# Nanobody variants against single-stranded DNA-binding protein 1

This site on single-stranded DNA-binding protein 1 poses a mixed chemical problem. Its strands and loops place arginines and glutamates beside aromatic, aliphatic and small polar groups, so a binder must cover nonpolar surface without leaving buried polar atoms unpaired.

Target sequence: MINNVVLIGRLTKDVELRYTPSQVACAQFTLAVNRNFKNQDGQKEADFINCVIWRKSAENLSNWAKKGQLIAITGRIQTRNYENQQGQRVYVTEVVAESFQILEKRDNTANTSSLADSMPDYGPEPDLPF

Starting nanobody: QVQLQESGGGLVQAGGSLRLSCTTSGFISSSDIISWFRQAPGEEREFVGEIILYLDDTRYADSVKGRFTISRDNAKNTFYLQMNSLKTEDTAVYYCARAQFVPGDSRGWGYDPWGQGTQVTVSS

Co-folded model of the target and the binder:
Amino acid sequence: MINNVVLIGRLTKDVELRYTPSQVACAQFTLAVNRNFKNQDGQKEADFINCVIWRKSAENLSNWAKKGQLIAITGRIQTRNYENQQGQRVYVTEVVAESFQILEKRDNTANTSSLADSMPDYGPEPDLPF
Amino acid sequence: QVQLQESGGGLVQAGGSLRLSCTTSGFISSSDIISWFRQAPGEEREFVGEIILYLDDTRYADSVKGRFTISRDNAKNTFYLQMNSLKTEDTAVYYCARAQFVPGDSRGWGYDPWGQGTQVTVSS
């Protein structure tokens, strides 16, 4: 069945890189994906999308991307659940990224050092594919 | 609830082969890992191998690489551990477990559930 996701958003924090017992890399991250409109107070709202990526792409993302950077991913939605420390069943919906690309703007890297500062004035990306 | 049950253990001579089964009930996500561990008397549980379901990728501890193979049969909801060229050092209780990456938790990988274990005894 069809299951395909394309997202462009900013990392909310540095990537959490983990290794399985067999040393296969897995990285967890959250993307802030802006909505196309501002709220009633004139501020942009974002959706926060949980993502995971595997193998070399996980290591590359962790090494090359930092909090606040703009990245594009392609992948699939998956669901899972687990029991937390309080004995509650937690259901998770996440995007399993199959590829990523760091989207760089010229002259913007110096202004992405803080999450609070990286989100205040969100302009559209020029030349995005349609 | 997910449940795992191992079977296929027993007594085998060194150099022989044995196939363990891990039968699953309940939902197994493609983002899950099915891992095999073993525990000899008086020792800590030791990683044997795993299948990373999203990647369809199998990985093994160095002590068993080349001798053990993990496979799956989706129609039977079963994972297999094929053990060849067995050594007396392979004597242990073998467990399968489901692992998941726990988002935002510094614990990393959580194993829940574990199977009950199946005894493998390799005689000289």
């Amino acid at each position: 069945m069809i299951n395909n996701v394309v997202l462009i958003g900013r990392l909310t924090k540095d990537v959490e890189l983990r290794y399985t017992p067999s040393q296969v890399a897995c990285a967890q991250f959250t993307l802030a994906v802006n909505r196309n409109f501002k709220n009633q107070d004139g501020q942009k709202e974002a959706d926060f999308i949980n993502c995971v990526i595997w193998r070399k792409s996980a290591e590359n993302l962790s090494n090359w991307a930092k909090k606040g950077q703009l990245i594009a991913i392609t992948g699939r939605i998956q669901t899972r659940n687990y029991e937390n420390q309080q004995g509650q069943r937690v259901y998770v919906t996440e995007v399993v990224a199959e590829s990523f690309q760091i989207l760089e703007k010229r002259d913007n890297t110096a202004n992405t050092s803080s999450l609070a500062d990286s989100m205040p004035d969100y302009g559209p990306e020029p030349d995005l594919p349609f | 609830q997910v449940q795992l049950q191992e079977s296929g253990g027993g007594l085998v001579q060194a150099g022989g082969s044995l196939r363990l089964s891990c039968t699953t009930s309940g939902f197994i996500s493609s983002s899950d890992i099915i891992s095999w561990f073993r525990q000899a008397p008086g020792e800590e549980r030791e990683f044997v191998g795993e299948i990373i379901l999203y990647l369809d990728d199998t990985r093994y501890a160095d002590s068993v690489k080349g001798r053990f193979t993990i496979s799956r049969d989706n129609a039977k909801n079963t994972f297999y551990l094929q053990m060849n060229s067995l050594k007396t050092e392979d004597t242990a209780v073998y467990y399968c477990a489901r692992a998941q990456f726990v988002p935002g938790d510094s614990r990393g990988w959580g194993y829940d559930p574990w199977g009950q274990g199946t005894q493998v005894t390799v005689s000289s």

All structures and shifts in binding described here are computed, with none measured. Numbering runs sequentially along each chain and follows no antibody scheme. Each round alters the parent, meaning the best design so far.

## The target's 78–82 strand and 20–22 turn

Round 1 makes S29L/Q100F. Binder S29 hydrogen-bonds to the backbone of target T79, while Q100 lies against target R80 and bonds to the N81 backbone. Predicted binding is reduced. The variant cannot be placed reliably; losing polar links to the strand may be responsible, but the two changes cannot be separated.

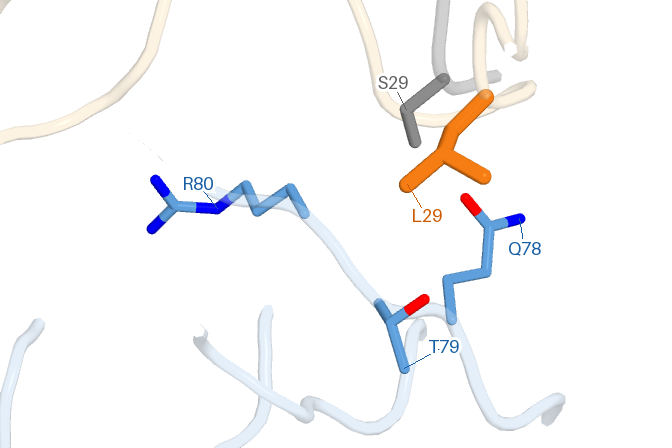
S29L beside target Q78, T79 and R80, with the old side chain gray, the new one orange and target residues blue. In every panel, a dashed line is a polar contact in that particular model; the discussion ignores those that don't recur across predictions.

Round 2 tries E50Q in CDR2, where the glutamate hydrogen-bonds to target T20 and S22. The variant comes out behind in the prediction, and its placement is uncertain. Glutamine keeps the bulk but turns an acceptor into a donor, which may suit these partners less well.

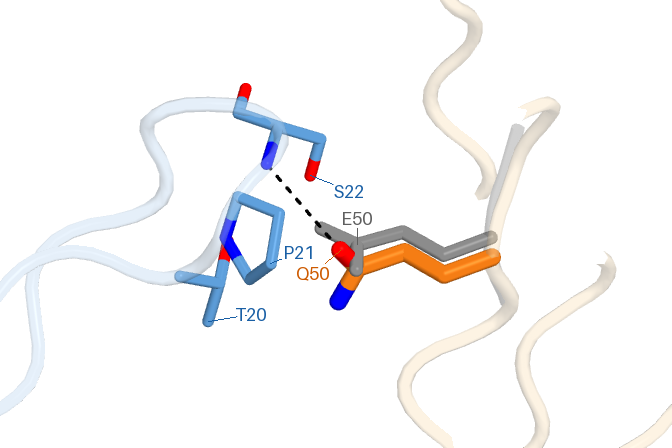
E50Q beside target T20, P21 and S22.

Round 3, E50R/P103T, replaces the same glutamate and a CDR3 proline that grazes target Y82. This is a far poorer predicted binder, with no dependable geometry. A long arginine could crowd the turn, although the lost rigidity of proline could also matter.

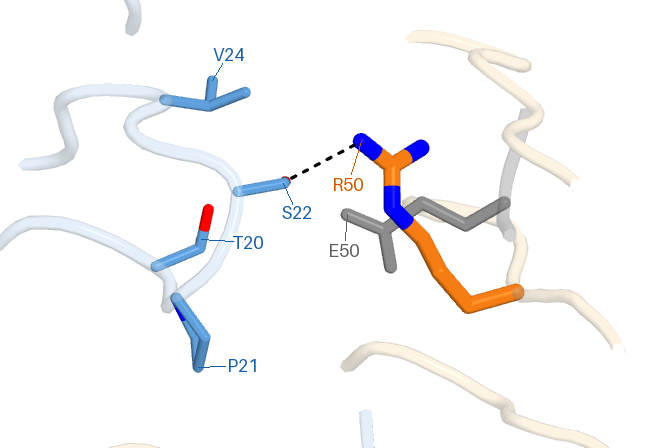
E50R near target T20, P21, S22 and V24.

Round 4 tests Q100K, replacing the glutamine that meets target R80 and N81. The modelled interaction gets weaker. No trustworthy structure emerges, but a positive charge beside R80 is a plausible liability.

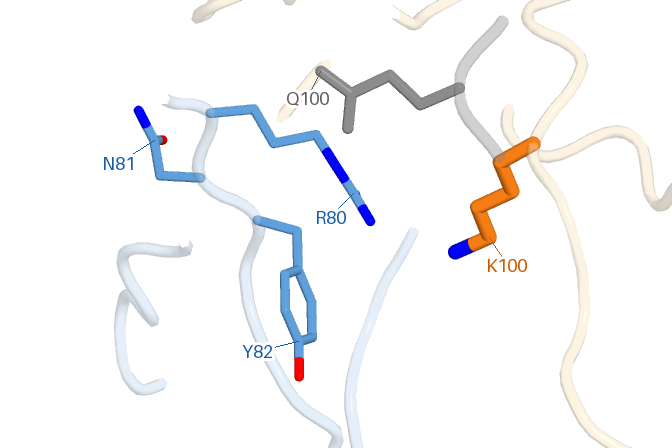
Q100K alongside target R80, N81 and Y82.

## Around target W54 and R80

Round 5 makes S31D/L55I. The backbone of binder S31 hydrogen-bonds to target Q78, and L55 rests on target W54 and R55. Predicted binding is essentially unchanged, so the starting design remains the parent. Binder D31 forms a salt bridge with target R80, and I55 still touches target W54. The nanobody shifts, however, and loses contacts along target residues 20–22, perhaps cancelling the gain.

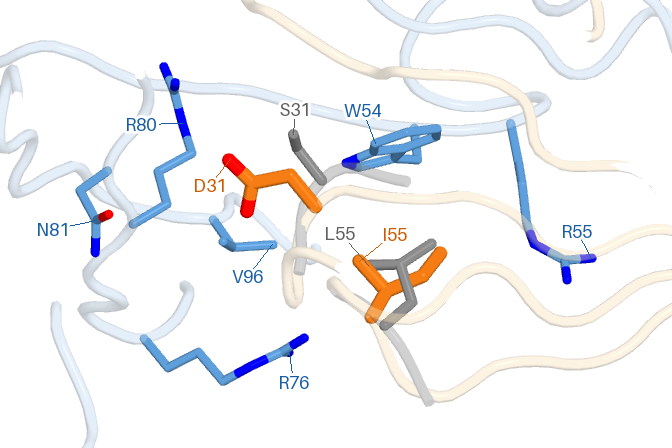
S31D/L55I near target W54, R55 and R80, with the old binder superposed on the new pose.

Round 6 combines L55I/V102G/W109F. Besides the leucine, this replaces V102, which touches target Y82, and W109, which contacts target Y19, T20, C26 and W54 and bonds to the Y19 backbone. The variant comes out ahead in the prediction and becomes the parent.

In a shifted pose, I55 meets target W54, the G102 backbone bonds to target R80, and F109 lies over target R18, Y19 and T20. Binder S29 and S31 now bond to the target's N81 backbone. A less bulky CDR3 may permit this seating, though no single change can be credited.

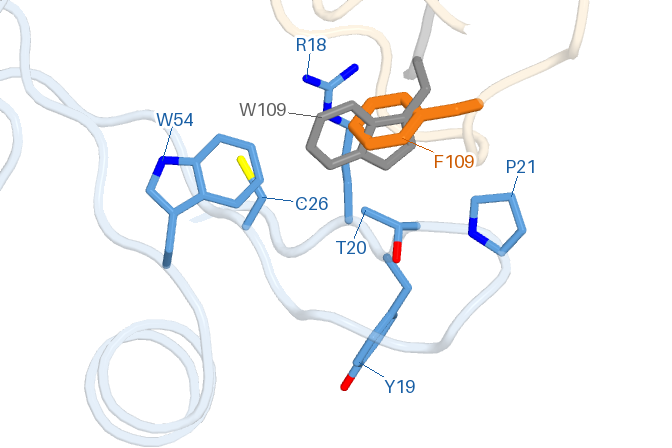
W109F among target R18, Y19, T20, C26 and W54.

Round 7 introduces S31T, at a serine now touching target R80 as well as bonding to the N81 backbone. Predicted binding falls sharply. The variant has no reliable placement, so it is only an inference that threonine's extra methyl group lacks room against the strand.

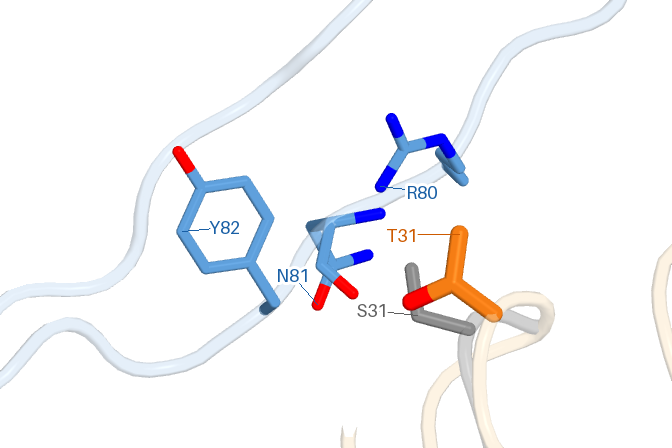
S31T beside target R80, N81 and Y82, with the variant superposed on the parent's pose.

## The target's 18–22 segment

Round 8 makes E50S, shortening the side chain that bonds to target T20 and S22. The modelled interaction gets stronger, and the change is carried forward. S50 keeps a hydrogen bond to target S22 and binder I33 reaches target T20, although F101 loses contact with target R18 and V52. Serine may offer polarity without the cost of burying a charge or accommodating a longer chain, consistent with the glutamine and arginine results.

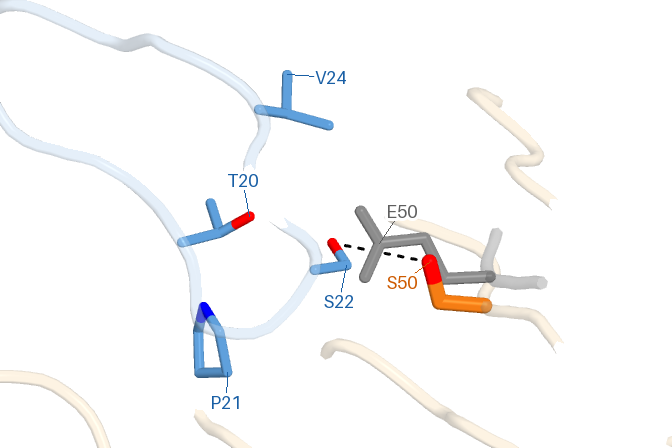
E50S near target T20, P21, S22 and V24.

Round 9 tests G110P/Y111L. Binder G110 has no persistent target contact, and Y111 leans on target P21. The result is a far better predicted binder and the next parent. L111 retains the P21 contact, while P110 likewise has no steady partner. Elsewhere, the G108 backbone gains a bond to target R18, I52 meets target T20 and F101 regains target V52, as some CDR1 contacts lapse. Proline may hold CDR3 in a useful shape, or leucine may fit better; the pair leaves this open.

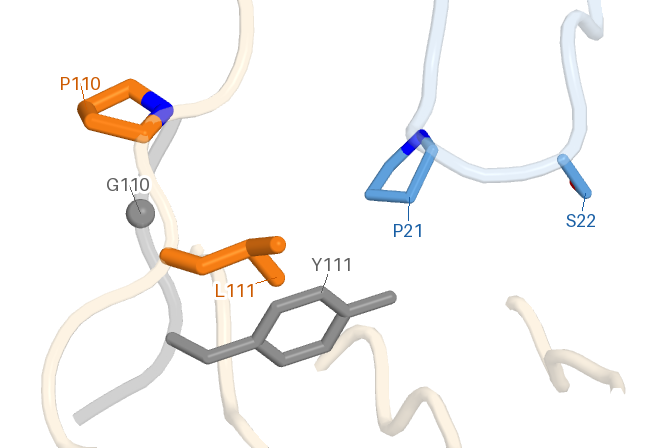
G110P/Y111L with target P21 and S22.

Round 10 makes S50E/D57E/P110K. By now S50 only brushes target S22, D57 forms a salt bridge with target R55, and P110 has no lasting contact. Predicted binding is greatly reduced. E50 restores hydrogen bonds to target T20 and S22, E57 keeps the bridge, and K110 finds no steady partner. Meanwhile, the backbone bonds from binder G102 to target R80 and from G108 to target R18 disappear. Removing proline may loosen CDR3, and round 8 already favored serine over glutamate at position 50, but each change's share is unknown.

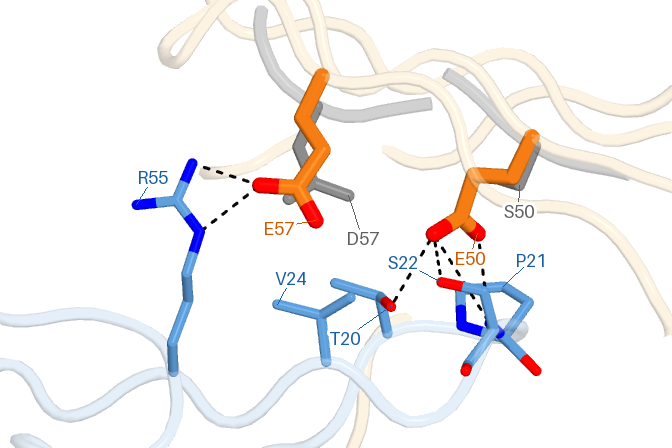
S50E and D57E with target T20, S22 and R55.

## CDR2 and CDR3 across the strand face

Round 11 tries S30G/Y54S/G108P. Binder S30 skims target residues 79–81, and the G108 backbone bonds to target R18. Binder Y54 nestles among target W54, Q78, R80, E94 and V96, hydrogen-bonding to Q78 and E94. The variant comes out far behind in the prediction, without a credible bound arrangement. Serine probably leaves the tyrosine's space unfilled, and proline could distort the backbone near target R18.

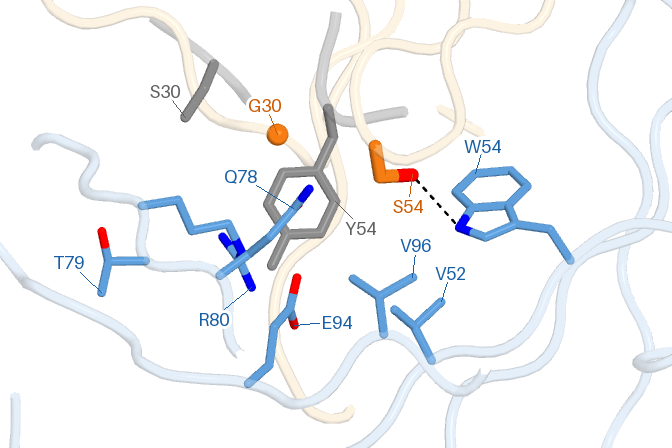
Y54S and S30G with target W54, Q78, T79, R80 and E94.

Round 12, I33R/Y54H, replaces that tyrosine again, along with an isoleucine in light contact with target T20 and P21. The modelled interaction becomes much weaker, and the new contacts cannot be assigned. Histidine may be too short to reach target E94, while arginine may crowd the turn.

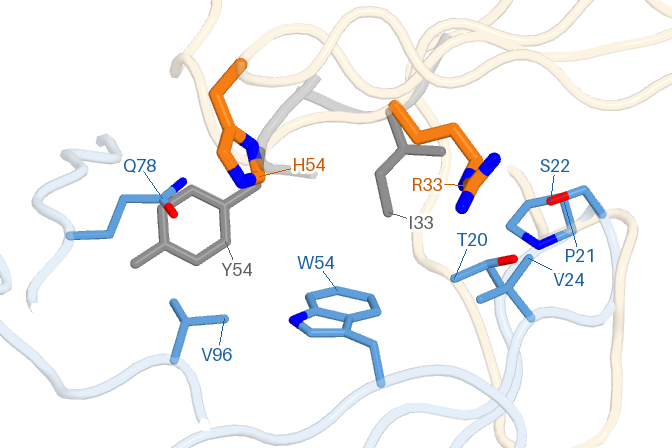
I33R/Y54H near target T20, P21, W54 and Q78, with the variant superposed on the parent's pose.

Round 13 makes G102Y/F109S. The G102 backbone bonds to target R80, and F109 covers target R18, Y19, T20 and C26. Predicted binding drops steeply. Y102 touches target Y82 and F130 but lacks the R80 bond, and S109 rests only on target P21. The tyrosine's new contacts apparently cannot repay the lost bond and aromatic cover.

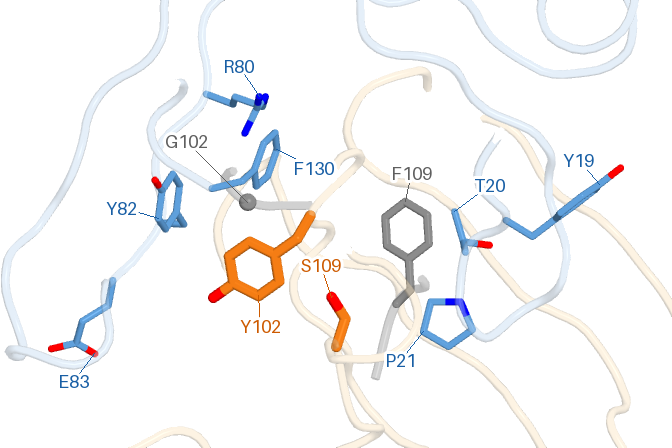
G102Y/F109S with target Y19, T20, P21, R80, Y82 and F130.

Round 14 tests Y54W alone, at the binder tyrosine that bonds to target Q78 and E94. This is a much poorer predicted binder. The tryptophan packs broadly, reaching target V52 and bonding to the T79 backbone, but it loses E94. Binder I52 also comes away from target T20, V24 and W54. The larger ring seems to displace its neighbor while giving up a useful hydroxyl.

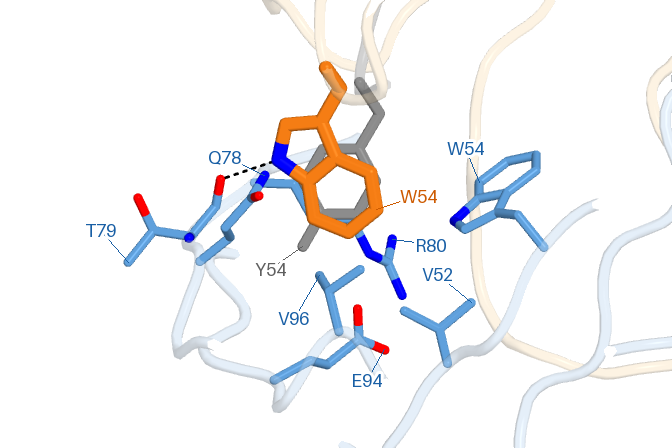
Binder Y54W among target V52, W54, Q78, T79 and E94.

Round 15 introduces G104S, where the glycine makes glancing contact with target R18 and Q28. The prediction is about level, and the parent is kept. S104 settles against target Q28, a contact that appears to add little.

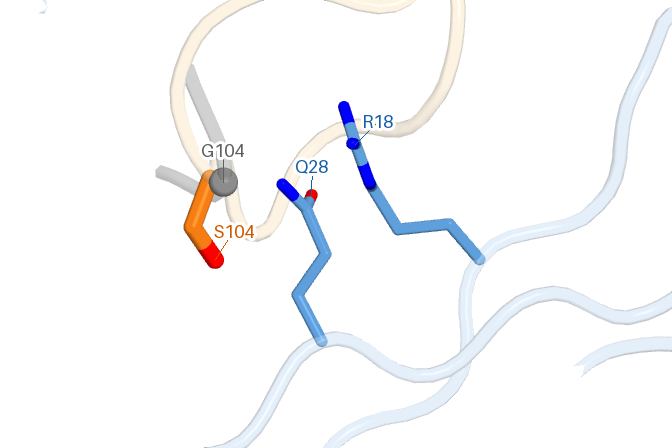
G104S beside target R18 and Q28.

## The whole interface

The best design is the one from round 9, carrying E50S/L55I/V102G/W109F/G110P/Y111L. Its predicted binding is far better than that of the start.

Final nanobody: QVQLQESGGGLVQAGGSLRLSCTTSGFISSSDIISWFRQAPGEEREFVGSIILYIDDTRYADSVKGRFTISRDNAKNTFYLQMNSLKTEDTAVYYCARAQFGPGDSRGFPLDPWGQGTQVTVSS

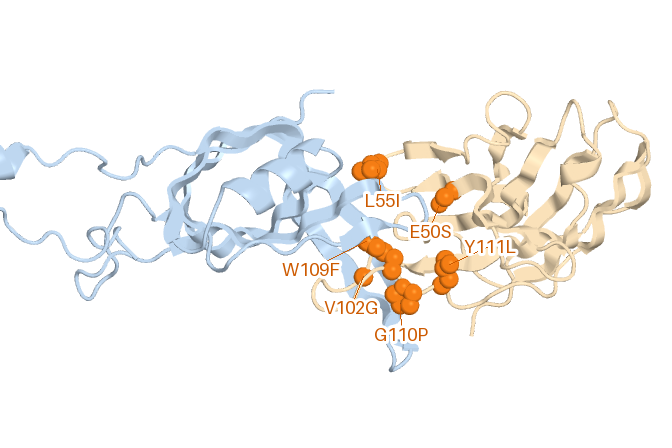
The final complex, with the target pale blue, the binder pale orange and side chains that differ from the start as orange spheres.

The predictions favor an interface carried by aromatic rings of the appropriate size. Binder Y54 combines packing with hydrogen bonds to target Q78 and E94, F101 spans target C26, Q28, V52, W54 and R80, and F109 covers target residues 18–20. Around them, binder I52 and I55 flank target W54, F47 and L111 meet target P21, and D57 pairs with target R55.

They also favor small serines at binder positions 31 and 50, and a CDR3 whose backbone reaches the target's arginines through G102 and G108. The support for I55, G102, F109, P110 and L111 comes from combined changes.

On the modelled evidence, avoid threonine at binder position 31, long side chains at 50, lysine at 100 and tryptophan at 54. Smaller residues at 54 and serine at 109 also look unfavorable, though they appear only alongside other changes, as do added side-chain contacts that come at the expense of CDR3's backbone hydrogen bonds.